Mutating a minibinder against the TrmB regulator

The binder covers a mostly helical surface of TrmB, a sugar-specific transcriptional regulator from Haloferacales, where hydrophobic side chains lie beside charged residues and loops with exposed backbone. All structures and binding effects here are predictions, and experiments might show otherwise.

Target sequence: MVTTHADAANTPDAAAAEVDAETPMTQLPDGVSSPRAKLVYLYLATHGAVCEDALCDGLSMKRISLYSILKTLREAGHVEKLDGRYALV

Starting binder, 89 residues: SNLNKSPKEVADDFKRNTVNKIFEILGIKIDDYGKLDEEMRESIRKVIISNLELVKSKMSKKAKKAVVDAVANALGDKEAKKMLLAAVN

A model of the two together, with the target as the first chain:
């Protein structure tokens, strides 16, 4: 019988609460300097992997501004893009 | 959790743990919020609201009102008050 932790992992409140409790807002990496980049980073730390539309809506940022920030964060090695979703490395 | 706290305690905790921490991370004094451009203020409002959405189910109606008032007063921002009221209703 293969009983995975999928049932426990599919209880998002417990897993999300654990991650949220262990990811204090003061754990920014070096080189995330602009306030807007910090907000993008914080949003991803709070919500996990999300698509560009979720970032635009959740931060009320213009898409051009967000794209520039995400490009910078990706180039710095802090954010990855997989299948249209952005997540912290 | 927030279930055993007075509305004032819930509001003080949310302001300290979320709002003050956001401004500390941004490197912006909360007293300077009104000097920020509108896009930046809107993004900050949205991050505060996204954090409120994560915890509001644990709050009484009185606690929700206390949180809205405390945050809106700290920002000095009528638009934030309107958005926060909408988020808790």
């Amino acid at each position: 019988m293969v009983t995975t932790h999928a049932d426990a992992a599919n209880t998002p409140d417990a897993a999300a609460a654990e991650v949220d409790a262990e990811t204090p807002m003061t754990q920014l990496p070096d080189g995330v300097s602009s306030p807007r980049a910090k907000l993008v980073y914080l949003y991803l730390a709070t919500h996990g992997a999300v698509c560009e539309d979720a970032l635009c809506d959740g931060l009320s940022m213009k898409r051009i501004s967000l794209y520039s920030i995400l490009k910078t964060l990706r180039e710095a090695g802090h954010v990855e893009k997989l299948d249209g979703r952005y997540a912290l490395v | 959790s927030n279930l055993n706290k007075s509305p004032k305690e819930v509001a003080d905790d949310f302001k300290r743990n979320t709002v003050n921490k956001i401004f500390e991370i941004l490197g912006i004094k909360i007293d300077d919020y009104g000097k920020l451009d509108e896009e930046m203020r809107e993004s900050i409002r949205k991050v505060i609201i996204s954090n409120l959405e994560l915890v509001k189910s644990k709050m009484s109606k009185k606690a929700k009102k206390a949180v809205v008032d405390a945050v809106a007063n700290a920002l000095g921002d009528k638009e934030a008050k309107k958005m926060l009221l909408a988020a808790v209703n």

Each candidate is made from, and compared with, the best design so far, called the parent sequence. Residues belong to the binder unless marked as the target's.

The first candidate is E39->G/M40->V/N51->I, all in helix 3. E39 forms a salt bridge with target R36, M40 rests on target P35, R36 and L39, and N51 grazes target M25 and T46. The combination is predicted to be harmful. The binder shifts and I51 meets target A17 and T46, but the lost salt bridge and the meagre packing of V40 probably outweigh this.

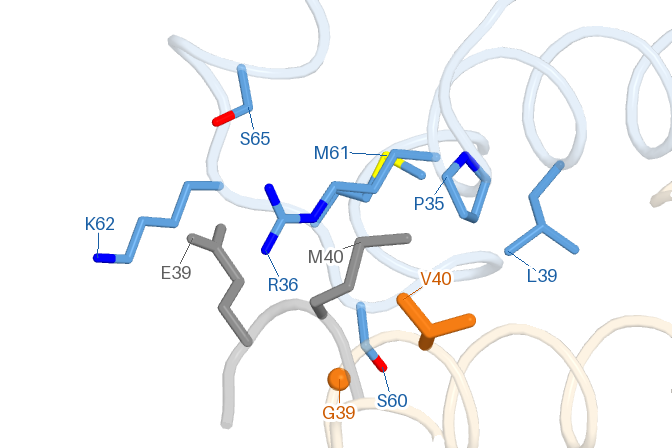
M40->V and E39->G near target P35, R36, L39 and K62, with old side chains gray, new ones orange and target residues blue. The close-ups each come from a single predicted structure, whose polar contacts are dashed; a bond that most other predictions lack is treated as absent in the text.

In L26->A/I28->E/K46->L, helix 1 residue L26 starts against target P35, K38 and L39, and loop residue I28 against target P35. K46, in helix 3, hydrogen-bonds to target S60 and the target D57 backbone. The set is predicted to be severely damaging, and the binder cannot be placed reliably. Trading hydrophobic cover for a charge while removing hydrogen bonds may be too much.

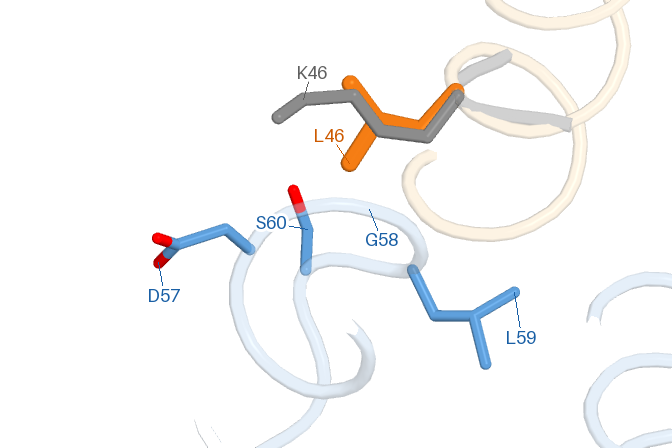
K46->L, overlaid on the earlier pose, beside target D57 to S60.

T18->I/E39->A/K46->Y alters a helix 1 threonine that brushes target M25, the partner of target R36, and the lysine lying along target D57 to S60. It is expected to hurt badly. No dependable complex emerges, perhaps because two polar anchors disappear together.

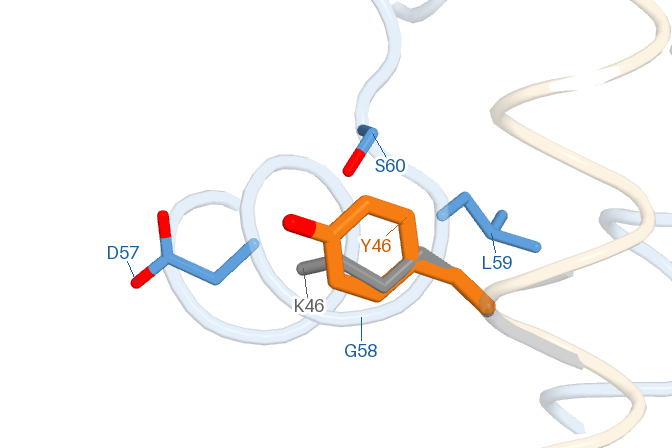
K46->Y, overlaid on the earlier pose, beside target D57 to S60.

Next comes I25->S/M40->I. I25, in helix 1, nestles against target M25, L28 and L42, while M40 covers target P35, R36 and L39. The pair is predicted to be tolerated, without gain, and is not kept. S25 still touches target L28 and L42 and bonds to the target M25 backbone, and S50 bonds to target H47. These hydrogen bonds may offset the reduced packing of I40 and a lost salt bridge from D37 to target R36.

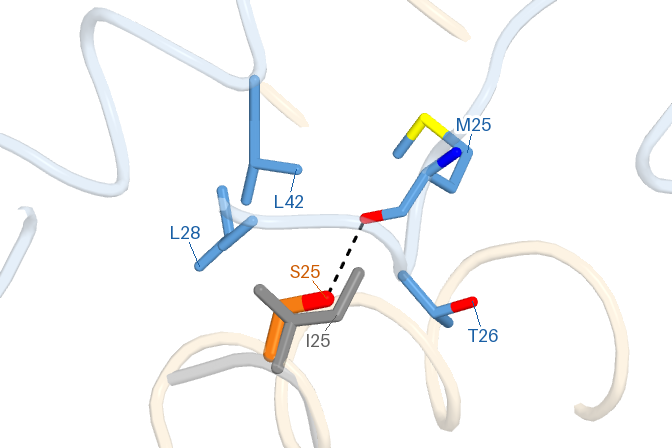
I25->S near target M25, L28 and L42, with the old binder overlaid on the new pose.

K21->P/K46->D replaces a lysine skimming target M25 and T26 and the one bonded to target D57. Binding is predicted to be far weaker, with no clear docking arrangement. Proline could disrupt helix 1, and aspartate could repel target D57.

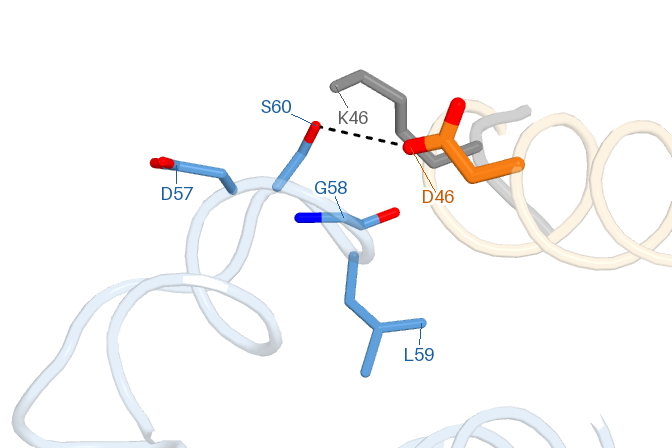
K46->D beside target D57 to S60.

T18->W/N51->R changes two residues that only graze target M25, with N51 also near target T46. It is predicted to be advantageous and becomes the parent sequence. W18 lies on target A21 and M25 and bonds to the former's backbone, R51 lies on target M25 and T46 and bonds to the latter, and K5 gains a salt bridge to target E22. Longer side chains seem to close gaps, though neither mutation is tested alone.

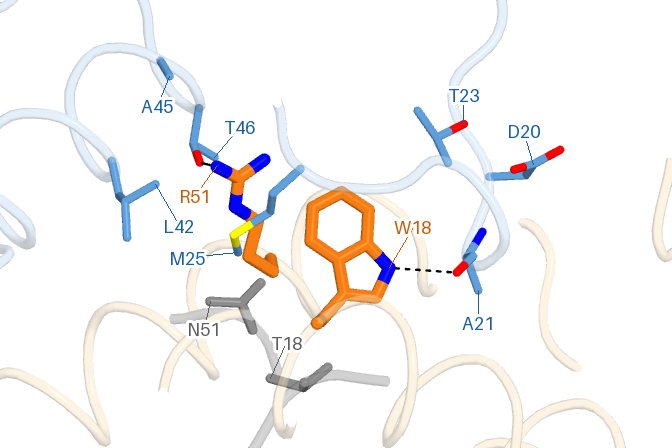
N51->R and T18->W near target A21, M25 and T46.

In V47->K/M59->D, the helix 3 valine sits on target L39, while loop residue M59 has no lasting contact. The change is predicted to be very harmful, leaving the binder's placement uncertain. Burying a charge against leucine is a likely cause, although D59 might also disturb the fold.

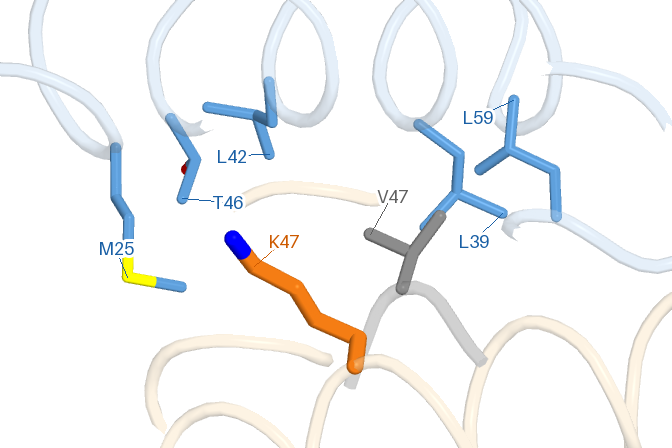
V47->K near target L39, L42 and L59.

W18->F/K21->Q exchanges two residues touching target M25, including the tryptophan bonded to target A21. This candidate is predicted to bind more weakly. F18 spreads over target V19, D20, A21 and M25, and Q21 bonds to the target M25 backbone. The missing indole hydrogen bond might matter, but the contacts give no clear explanation.

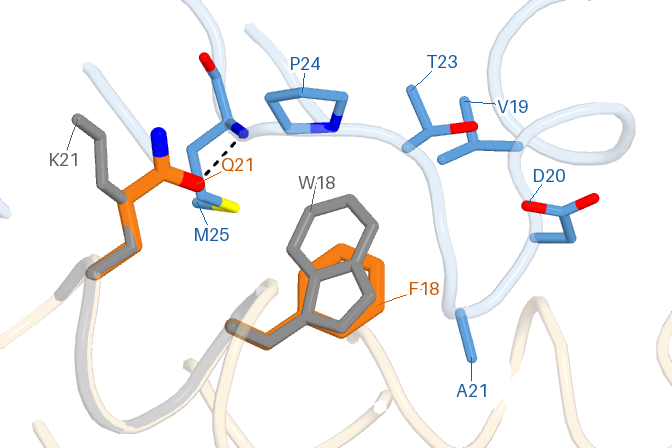
W18->F and K21->Q near target V19, D20, A21 and M25.

S50->A/R51->E acts on helix 3, where S50 meets target H47 and R51 spans target M25 and T46. It is expected to hurt greatly. E51 still bonds to target T46, but packing fades at both positions and K5 loses its salt bridge. An acid may also suit this generally acidic target poorly.

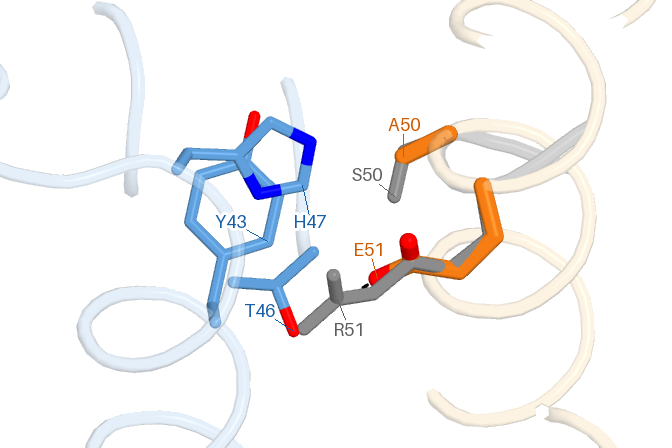
R51->E and S50->A near target Y43, T46 and H47, with the old binder overlaid on the new pose.

S43->A/S50->E/R51->K changes the same pair along with S43, which hydrogen-bonds to the target L59 backbone. The trio is predicted to be highly damaging and yields no trustworthy complex. The small serines may fit where alanine cannot bond and glutamate is too large, though the lysine could contribute.

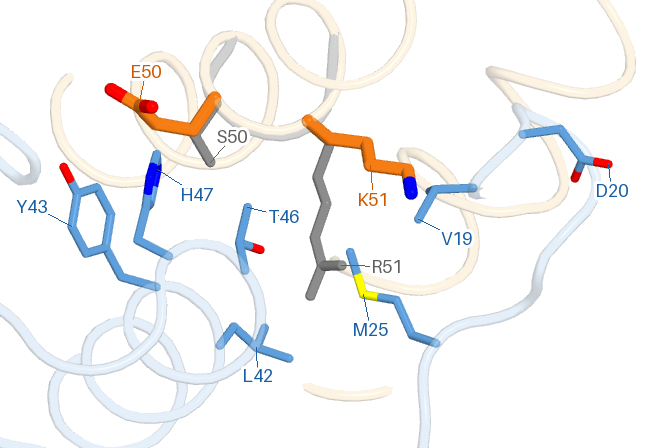
R51->K and S50->E, overlaid on the earlier pose, near target M25, T46 and H47.

K5->N/N17->Y replaces the loop lysine paired with target E22 and a helix 1 asparagine bonded to the backbone of target A21 and E22. Weaker binding is predicted. Neither new residue holds a contact, and W18 lets go of target A21, suggesting a looser grip on this target loop.

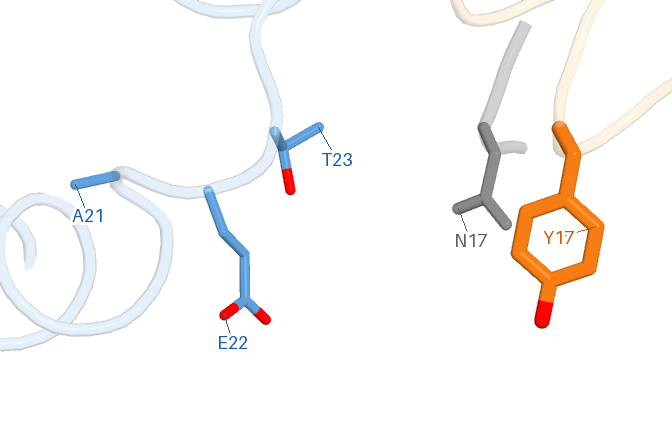
N17->Y beside target A21, E22 and T23.

W18->T/E42->Q restores threonine where tryptophan covers target A21 and M25, and neutralizes a helix 3 glutamate resting on target S60. It is predicted to bind more tightly and is carried forward. T18 touches target M25 and Q42 stays on target S60. D13 now reaches target A21, while N17 and R51 bond to the backbone of target M25 and T23, respectively. Tryptophan thus appears dispensable, and the gain may reflect a resettled target loop or less negative charge.

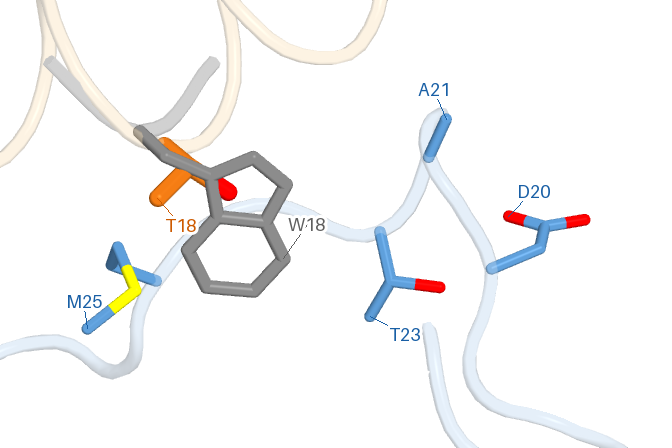
W18->T near target D20, A21, T23 and M25.

In D13->W/F14->Y, both in helix 1, D13 touches target A21 and the like-charged target E22, and F14 brushes target A21. The pair is predicted to be harmless but no better, so the parent sequence stays. Neither ring holds a contact. Relief of repulsion, with I28 settling on target P35, may balance the contacts that K5 and N17 lose with target E22.

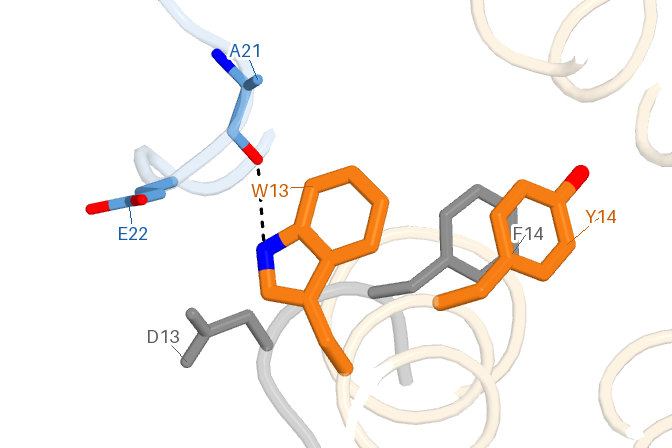
D13->W and F14->Y beside target A21 and E22.

T18->M/E39->Y swaps the threonine on target M25 and the glutamate paired with target R36. Much weaker binding is predicted. M18 merely skims target E22, and Y39 leans on target K62. Losing the salt bridge to target R36 is a plausible cause, alongside loosened contacts at K5, D13 and position 18.

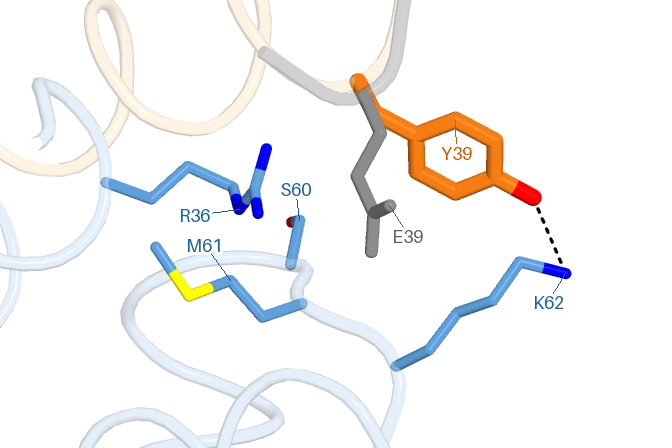
E39->Y near target R36, S60, M61 and K62.

Q42->L/K46->S concerns two residues at target S60, with K46 also contacting target D57, G58 and L59. It is predicted to be tolerated, with no advantage, and is not adopted. L42 stays on target S60, S46 bonds to the target G58 backbone, and M40 regains target L39. One backbone hydrogen bond may substitute for another, so lysine itself seems unnecessary.

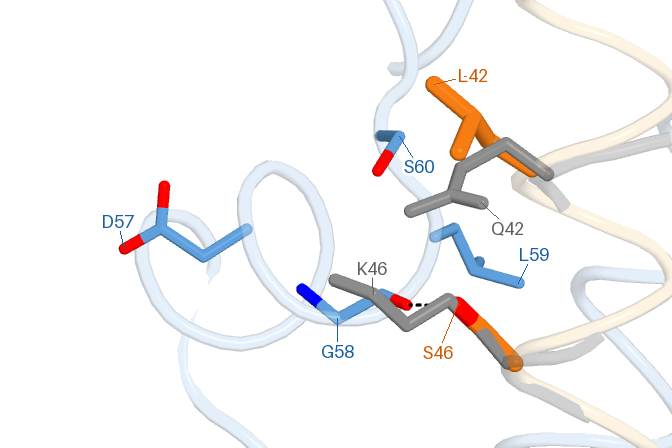
K46->S and Q42->L beside target D57 to S60.

E24->K/K35->S/R45->K changes residues in helices 1, 2 and 3, none in steady touch with the target. The set is predicted to be helpful and becomes the parent sequence. The new residues also make no lasting contact, but I25, E39 and M40 gain packing on target M25, M61 and L39, respectively, while K5 and D13 lose contacts. The cause is unclear and probably indirect, perhaps involving overall charge.

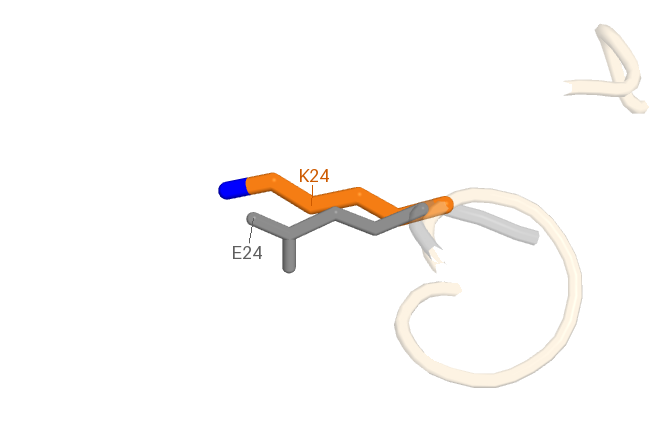
E24->K, with no target residue close enough to be drawn.

L26->W/M40->F puts aromatic rings at two positions that share target P35 and L39. It is predicted to be severely harmful, and no reliable binding mode appears. The rings probably crowd a patch that is already filled.

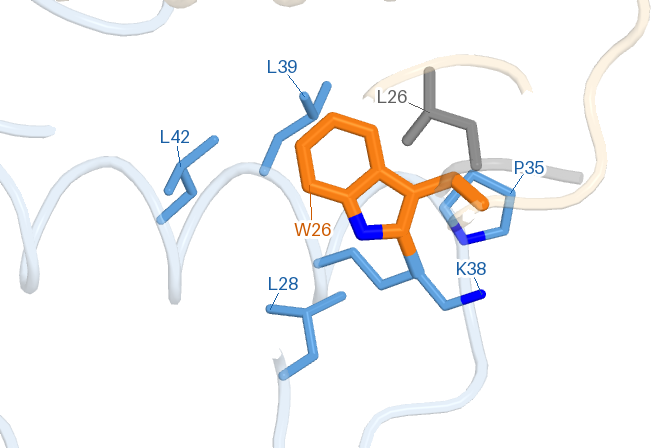
L26->W near target L28, P35, K38, L39 and L42.

N17->I/R51->I replaces an asparagine now only brushing target E22 and M25, and the arginine bonded to target T46. It is expected to hurt. The binder shifts, with I17 on target V19 and I51 on target T23 and M25. The added hydrophobic contact apparently cannot make up for the lost hold on target T46.

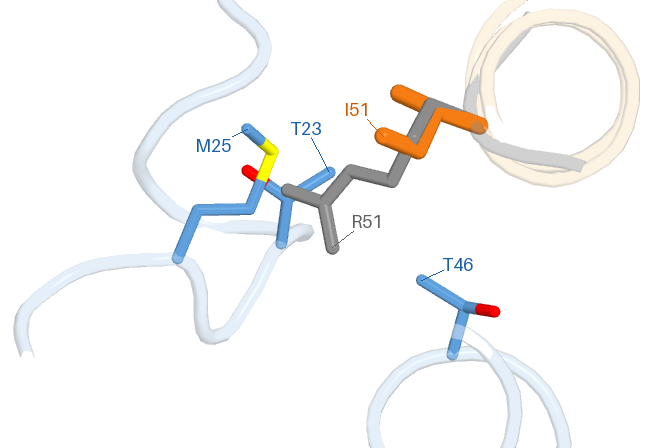
R51->I near target T23, M25 and T46, with the old binder overlaid on the new pose.

The best design carries E24->K/K35->S/E42->Q/R45->K/N51->R. It is predicted to bind far more tightly than the start, with a confidently modelled interface.

Final sequence: SNLNKSPKEVADDFKRNTVNKIFKILGIKIDDYGSLDEEMRQSIKKVIISRLELVKSKMSKKAKKAVVDAVANALGDKEAKKMLLAAVN

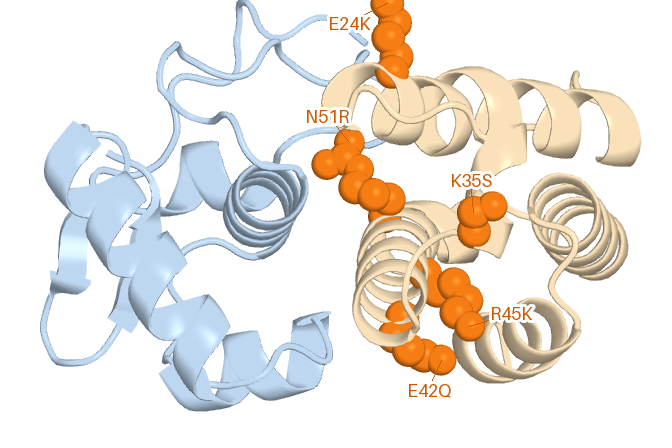
The final complex, with the target pale blue, the binder pale orange and side chains that differ from the start as orange spheres.

Against this target, the predictions favor an aliphatic center: binder I22, I25, L26, I28, M40, I44 and V47 over target M25, L28, P35, L39 and L42. Around it they favor acids at binder positions 37 and 39 for target R36, hydrogen-bond donors at 43 and 46 for the backbone of target D57 to L59, serine at 50 for target H47, and arginine at 51 for target M25 and T46. Positions 13, 14, 18 and 42 allow some variety, and serine can serve at 25 or 46, where it finds a backbone partner.

The predictions disfavor bulky rings at 26 and 40, charges at 28 or 47, proline within helix 1, removal of the acid at 39, acids at 46, 50 or 51, and isoleucine at 51. Because every candidate combines mutations, each of these preferences remains an inference.